# Mutating a minibinder against a Corynebacterium thioesterase domain-containing protein

The target is a thioesterase domain-containing protein from Corynebacterium.

Target sequence: MHTYSHRVRYHEVDGQGYLFNARYLEIADVAFTELARALGLEITPTDENDFDPSVVTAALEYRSPARFDDVLDVDVTVTHVGRSSFSVVLTVTTGERHVNTIKLTYVNVDAPNARSRPLSPTAAAALRDILDT

Starting minibinder: GPGTVVILAASGGFSPLELTAELVEDLLATLPDVQREIERLARKIADGGVSPEDRERYEREYRQYASAYVNSLEMLPEAKENYERAAAEAAQ

A model of the two together, with the target as the first chain:
Amino acid sequence: MHTYSHRVRYHEVDGQGYLFNARYLEIADVAFTELARALGLEITPTDENDFDPSVVTAALEYRSPARFDDVLDVDVTVTHVGRSSFSVVLTVTTGERHVNTIKLTYVNVDAPNARSRPLSPTAAAALRDILDT
Amino acid sequence: GPGTVVILAASGGFSPLELTAELVEDLLATLPDVQREIERLARKIADGGVSPEDRERYEREYRQYASAYVNSLEMLPEAKENYERAAAEAAQ
């Protein structure tokens, strides 16, 4: 389990002072990127890269609103590892209050060839090692 | 009820139809591969010559593959539904 924290900023809230619903996906993407970094999986291509996850589906369950200056803690859990796909569940809380639950399912892509690519043995092992945490 | 499903297209030209199709294919392809590994590990665990350390490792791997099998089966209906929705939208 890996935790990322985000403080809600003035520009991220709507006229009612609530975090815009679309911002949760941006926060989830950053939280996943931090997990990938912690696992040693480079997702930014500076050379040829065999880990290029593309979101297939995102499911968000809005439990309560987040407001300006709330500190959101995002716990990321790997829940599925396939040949070319994997899923994470992101649990967003502020203090003890549950704000959102987000499930992201990814496919590792070979963008130049417009098709999926199997996870490397290293990437698959890294993701599987934290399935039970 | 609660929960919203959002299908996202990746940058670089992948459509929701392509991505959902790839996921369904991946889940279907995983089942026989994982089944083969489960059977291989079961035979290794049953082998009387296996050290305690190797037995523990094989049992851990067995549980991981068993979980992967169950997860793929549980995800498959929703993955197919998402593909069908993407296909219907593309036909419009």
């Amino acid at each position: 389990m890996h935790t990322y924290s985000h403080r809600v900023r003035y520009h991220e809230v709507d006229g009612q002072g609530y975090l815009f619903n679309a911002r949760y996906l941006e926060i989830a993407d950053v939280a996943f990127t931090e997990l990938a970094r912690a696992l040693g999986l480079e997702i930014t291509p500076t050379d040829e890269n065999d880990f290029d996850p593309s979101v297939v589906t995102a499911a968000l369950e809005y439990r309560s609103p987040a407001r300006f200056d709330d500190v959101l803690d995002v716990d990321v859990t790997v829940t599925h590892v396939g040949r070319s796909s994997f899923s994470v569940v992101l649990t967003v809380t502020t203090g003890e209050r549950h704000v959102n639950t987000i499930k992201l399912t990814y496919v590792n892509v070979d963008a130049p060839n417009a098709r999926s690519r199997p996870l490397s043995p290293t990437a698959a092992a890294a993701l599987r090692d934290i399935l039970d945490t | 009820g609660p929960g919203t499903v959002v299908i996202l297209a990746a940058s670089g030209g992948f459509s929701p139809l392509e991505l959902t199709a790839e996921l369904v294919e991946d889940l279907l392809a995983t089942l026989p591969d994982v089944q083969r590994e489960i059977e291989r590990l079961a035979r290794k665990i049953a082998d009387g010559g296996v050290s305690p350390e190797d037995r523990e490792r094989y049992e851990r791997e067995y549980r991981q593959y068993a979980s992967a099998y169950v997860n793929s089966l549980e995800m498959l209906p929703e993955a197919k539904e998402n593909y069908e929705r993407a296909a219907a939208e593309a036909a419009q």

Every structure and every effect on binding described here comes from computational prediction, with nothing measured.

## The binder's strand and first helix

Round 1 tests L8W, which is predicted to be strongly deleterious. L8, on the binder's strand, only grazes target V56, yet with tryptophan there the complex cannot be modelled with confidence. That faint contact explains little, though the large ring may crowd the strand. The starting design remains the parent, the best design so far and the one each new mutation is made on.

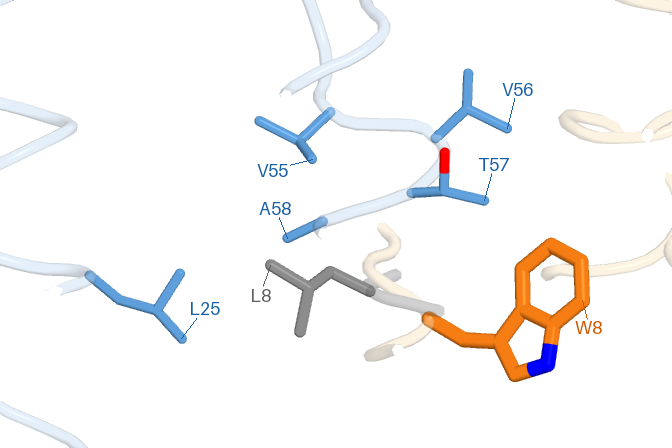
L8W near target V55, V56 and T57, with the old side chain gray, the new one orange and target residues blue. The close-ups each come from a single predicted structure, whose polar contacts are dashed; a bond that most other predictions lack is treated as absent in the text.

A29G, in round 2, is predicted to be neutral. Alanine in the binder's first helix brushes target R83, while glycine hydrogen-bonds to that residue through its backbone. The methyl group seems dispensable here, but a tie does not replace the parent.

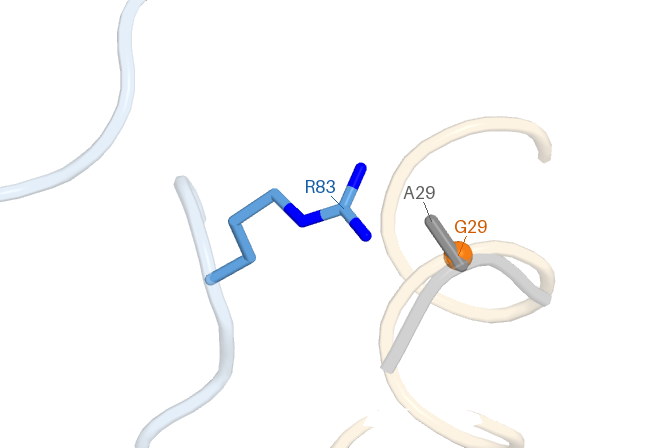
A29G beside target R83.

In round 3, D26I has a strongly deleterious predicted effect and is dropped. D26, on the same helix, rests against target R83 and S84 and hydrogen-bonds to both the backbone and side chains of S84 and S85. An isoleucine side chain can make no such bonds, which probably explains why the variant has no reliable placement.

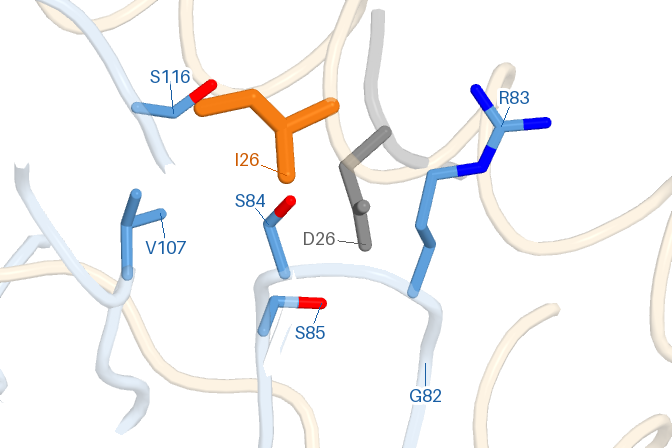
D26I overlaid on the parent's pose, near target R83, S84 and S85.

Round 4 returns to the strand with L8K, predicted to be severely deleterious. The light touch on target V56 again gives way to an uncertain complex. Since both an aromatic and a charged replacement fail, leucine may support the binder's own structure, and it stays.

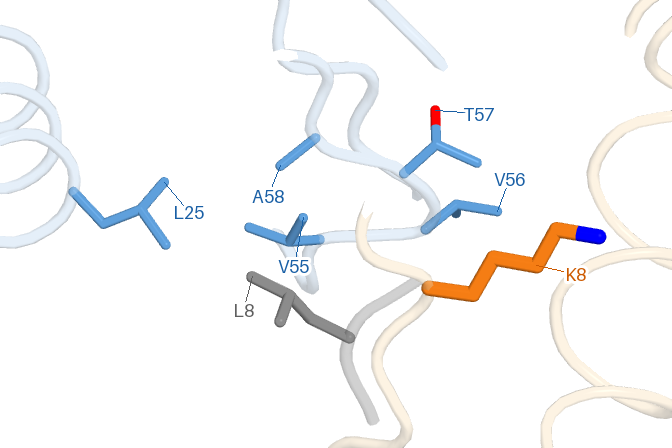
L8K near target V55, V56 and T57.

## The second helix

For round 5, the prediction is that N71S is beneficial. N71, in the binder's second helix, hydrogen-bonds to the backbone of target T79, whereas serine lies against target H80 and hydrogen-bonds to it. Binder D26 also gains packing with target S85. The shorter polar side chain plausibly fits the histidine better, and this variant becomes the parent.

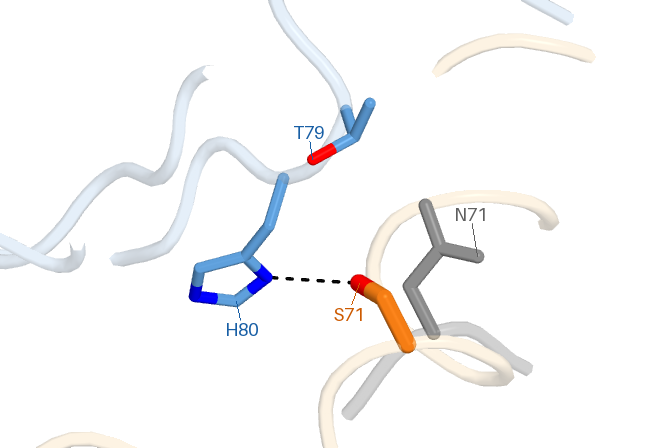
N71S with target T79 and H80.

Q64S is predicted to be neutral in round 6. Glutamine leans on target R128 and hydrogen-bonds to its backbone, while serine only skims target R128 and L131. The lost bond apparently contributes little, a reminder that a visible contact need not be an important one. The parent keeps Q64.

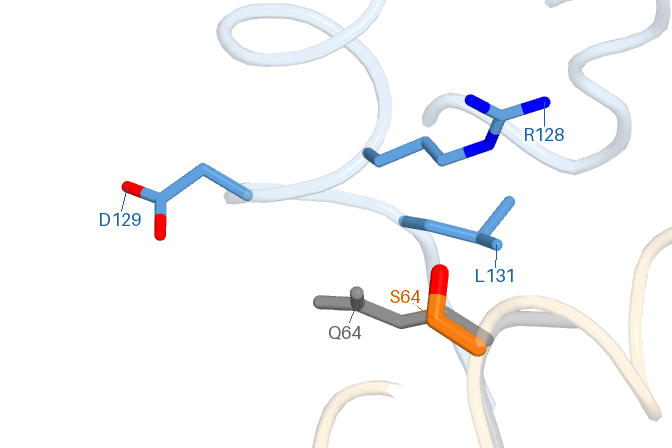
Q64S near target R128, D129 and L131.

Round 7 makes S71K, and the predicted effect is strongly deleterious. Serine's packing and hydrogen bond with target H80 give way to a complex with no dependable arrangement. Lysine may be too long, or its charge unwelcome, where serine and asparagine both fit. S71 stays.

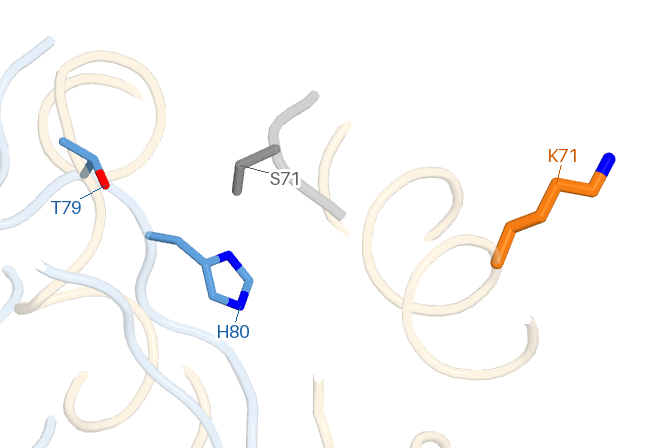
S71K overlaid on the parent's pose, beside target T79 and H80.

## Around target V56 and V81

L19F, the mutation in round 8, is predicted to be highly deleterious. L19, in the binder's first helix, sits against target V56, and with phenylalanine no convincing binding mode emerges. Both side chains are hydrophobic, so the ring's size or rigid shape is the likelier problem. The parent is unchanged.

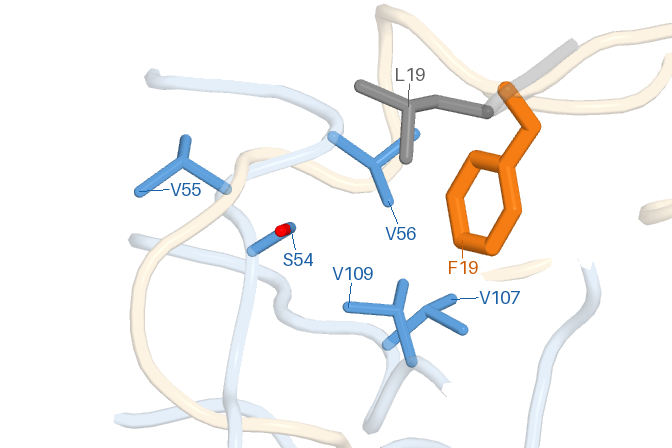
L19F overlaid on the parent's pose, near target V56, V107 and V109.

Round 9 introduces G12T, predicted to be plainly deleterious. G12, in a binder loop, has no consistent target contact, and threonine adds only a glancing one with target A111. The contacts do not explain the loss, although threonine branches close to the backbone and may strain the loop. Glycine is retained.

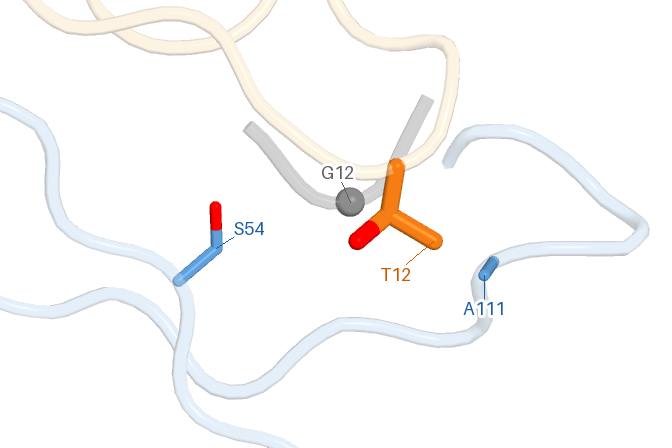
G12T near target S54 and A111.

In round 10, A68S is predicted to be beneficial. Alanine in the second helix makes only faint contact with target H80 and V81, but serine hydrogen-bonds to the V81 backbone. Binder A29 also settles against target R83. A hydroxyl probably helps by satisfying a backbone polar group while adding little bulk. The new parent carries N71S and A68S.

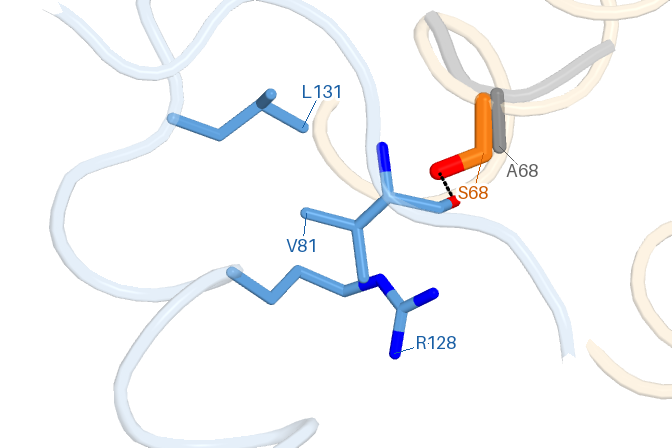
A68S near target V81, R128 and L131.

The prediction for L19N, in round 11, is neutral. Asparagine lies against target V56 as leucine does, while other contacts shift. Binder S11 and the G12 backbone gain hydrogen bonds to target S54, and binder F14 trades target A111 for R115. Binder E22 loses its salt bridge to R115 and its hydrogen bond to the target S116 backbone. These changes may cancel out. Read alongside L19F, this suggests that size matters more than hydrophobicity here. L19 stays.

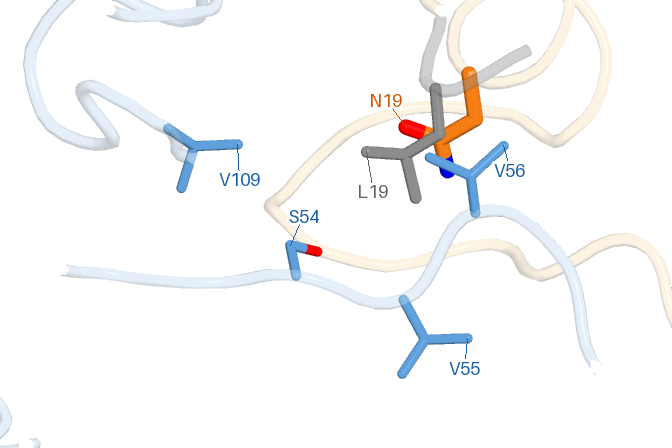
L19N near target S54, V55 and V56.

## Along the strand pairing and both helices

Round 12 shortens a strand residue with I7V, which is predicted to be neutral. Either residue pairs with target A58 through backbone hydrogen bonding, and binder S11 picks up a bond to target S54. The pairing is probably preserved because it uses main-chain atoms and both side chains suit a strand. The parent keeps I7.

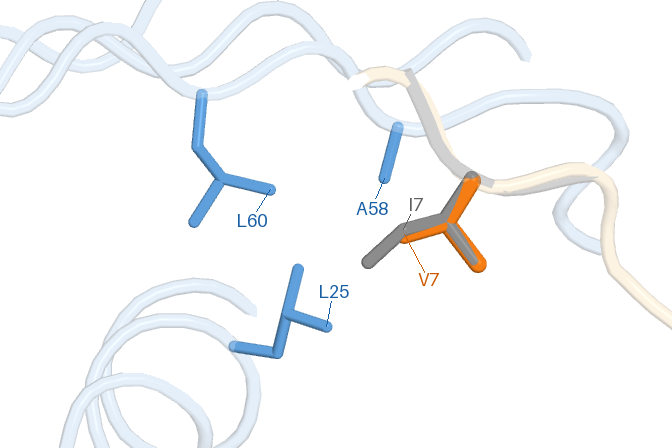
I7V near target L25, A58 and L60.

Y65F, in round 13, is likewise predicted to be neutral. In the second helix, both rings rest against target R128, so the tyrosine hydroxyl appears unnecessary. The mutation is not carried forward.

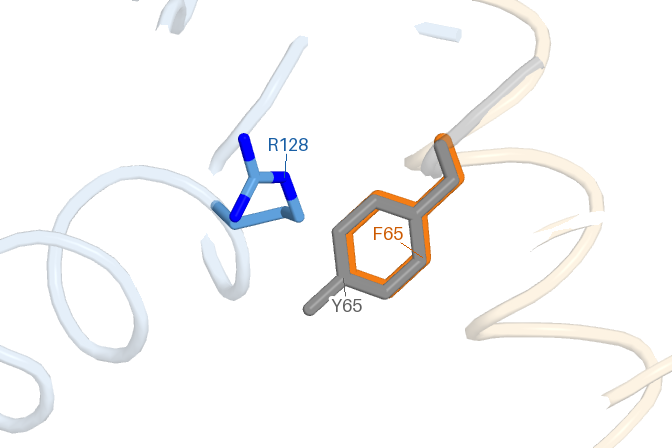
Y65F beside target R128.

With L23N in round 14, the predicted outcome is strongly deleterious. L23, in the first helix, nestles against target V56, T105 and V107, whereas the asparagine variant cannot be placed reliably. Burying an amide on this largely nonpolar patch probably costs it bonds to water without supplying new partners. The swap tolerated at position 19 is thus rejected one helical turn away.

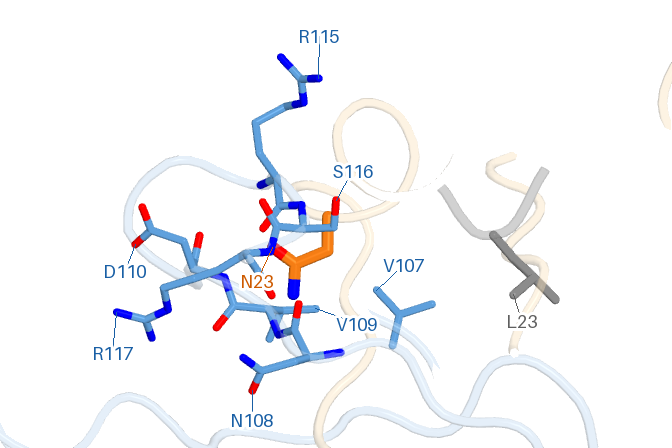
L23N overlaid on the parent's pose, with target V107, V109 and S116.

Round 15 tries T30F, predicted to be heavily deleterious. T30, further along that helix, touches target G82 and hydrogen-bonds to the R83 backbone. Phenylalanine spreads over target V81, G82 and R83 but cannot keep that bond. Other contacts go too: binder E22's salt bridge with target R115, D26's packing with target S85, and A29's with R83. The ring may push the helix out of position, so touching more residues is no guarantee of a better fit. T30 stays.

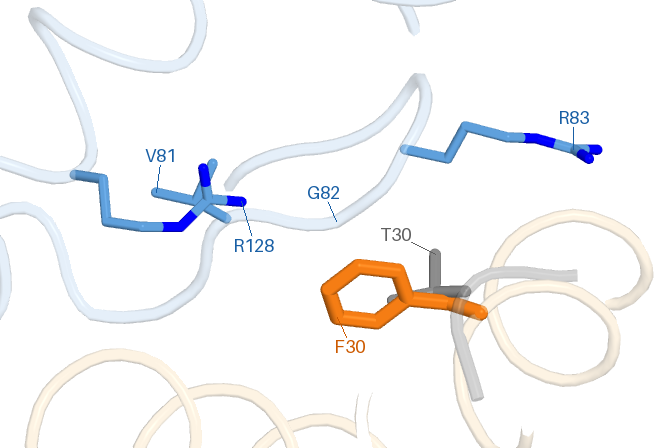
T30F with target V81, G82 and R83.

## Around target V109

E22F, in round 16, is predicted to be beneficial. E22, in the first helix, lies against target R115 and S116, forming a salt bridge with the arginine and hydrogen bonds with the serine. Phenylalanine gives up those polar bonds but still contacts both residues, and extends onto target V107 and V109. Covering these valines likely repays more than is lost, since exposed polar bonds must compete with water. E22F joins the parent.

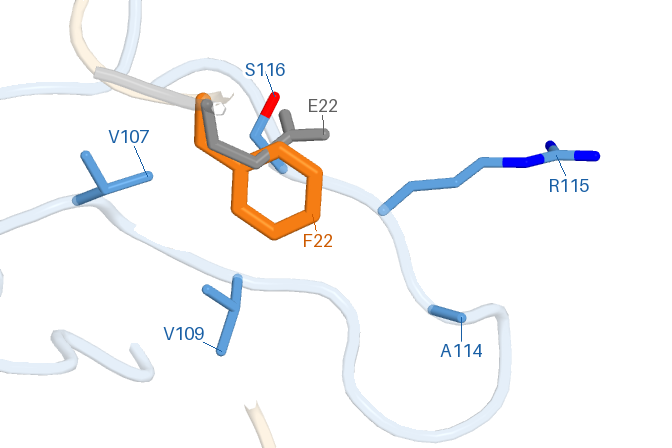
E22F among target V107, V109, R115 and S116.

In round 17, G12N is predicted to be neutral. Glycine now brushes target S54 and A111, while asparagine hydrogen-bonds to target D52 and S54 and meets V109. Binder S11 loses its bond to the target V55 backbone, perhaps offsetting the gain. Asparagine adopts unusual loop conformations more readily than threonine, which could explain their different outcomes. The parent keeps G12.

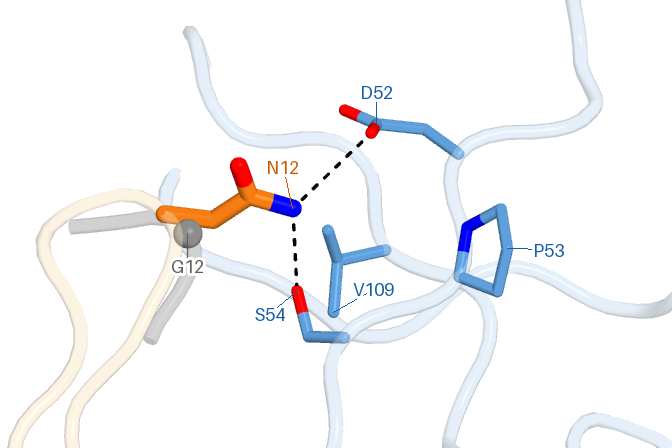
G12N near target D52, S54 and V109.

## The whole interface

The best design carries N71S, A68S and E22F. Its interface is modelled with confidence, and it is predicted to bind far better than the starting design.

Final minibinder: GPGTVVILAASGGFSPLELTAFLVEDLLATLPDVQREIERLARKIADGGVSPEDRERYEREYRQYASSYVSSLEMLPEAKENYERAAAEAAQ

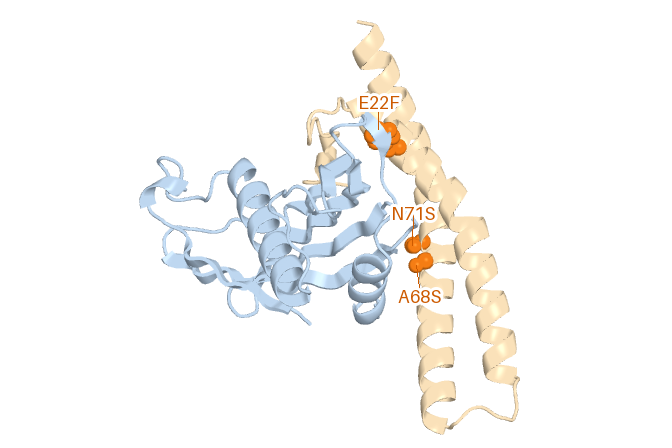
The final complex, with the target pale blue, the binder pale orange and side chains that differ from the start shown as orange spheres.

The predictions favor a binder that pairs its backbone with the target's strand, using binder G3, V5, I7 and A9 against target Y62, L60, A58 and V56. Beside that pairing, they favor nonpolar cover for target V56, V107 and V109, especially leucine at binder position 23 and phenylalanine at 22, with F14 nearby. Position 19 accepts leucine or the similarly sized asparagine.

Along target H80 to S85, the predictions favor compact hydrogen-bonding side chains: binder D26 for S84 and S85, T30 for the R83 backbone, S68 for the V81 backbone and S71 for H80. Binder D33 adds a salt bridge to R83, though its importance is untested. Binder positions 7, 29, 64 and 65 tolerate the smaller residues tried.

The mutations to avoid, by these predictions, are large rings at binder positions 8, 19 and 30, lysine at 8 or 71, threonine at 12, a polar amide in place of L23 and a nonpolar side chain in place of D26.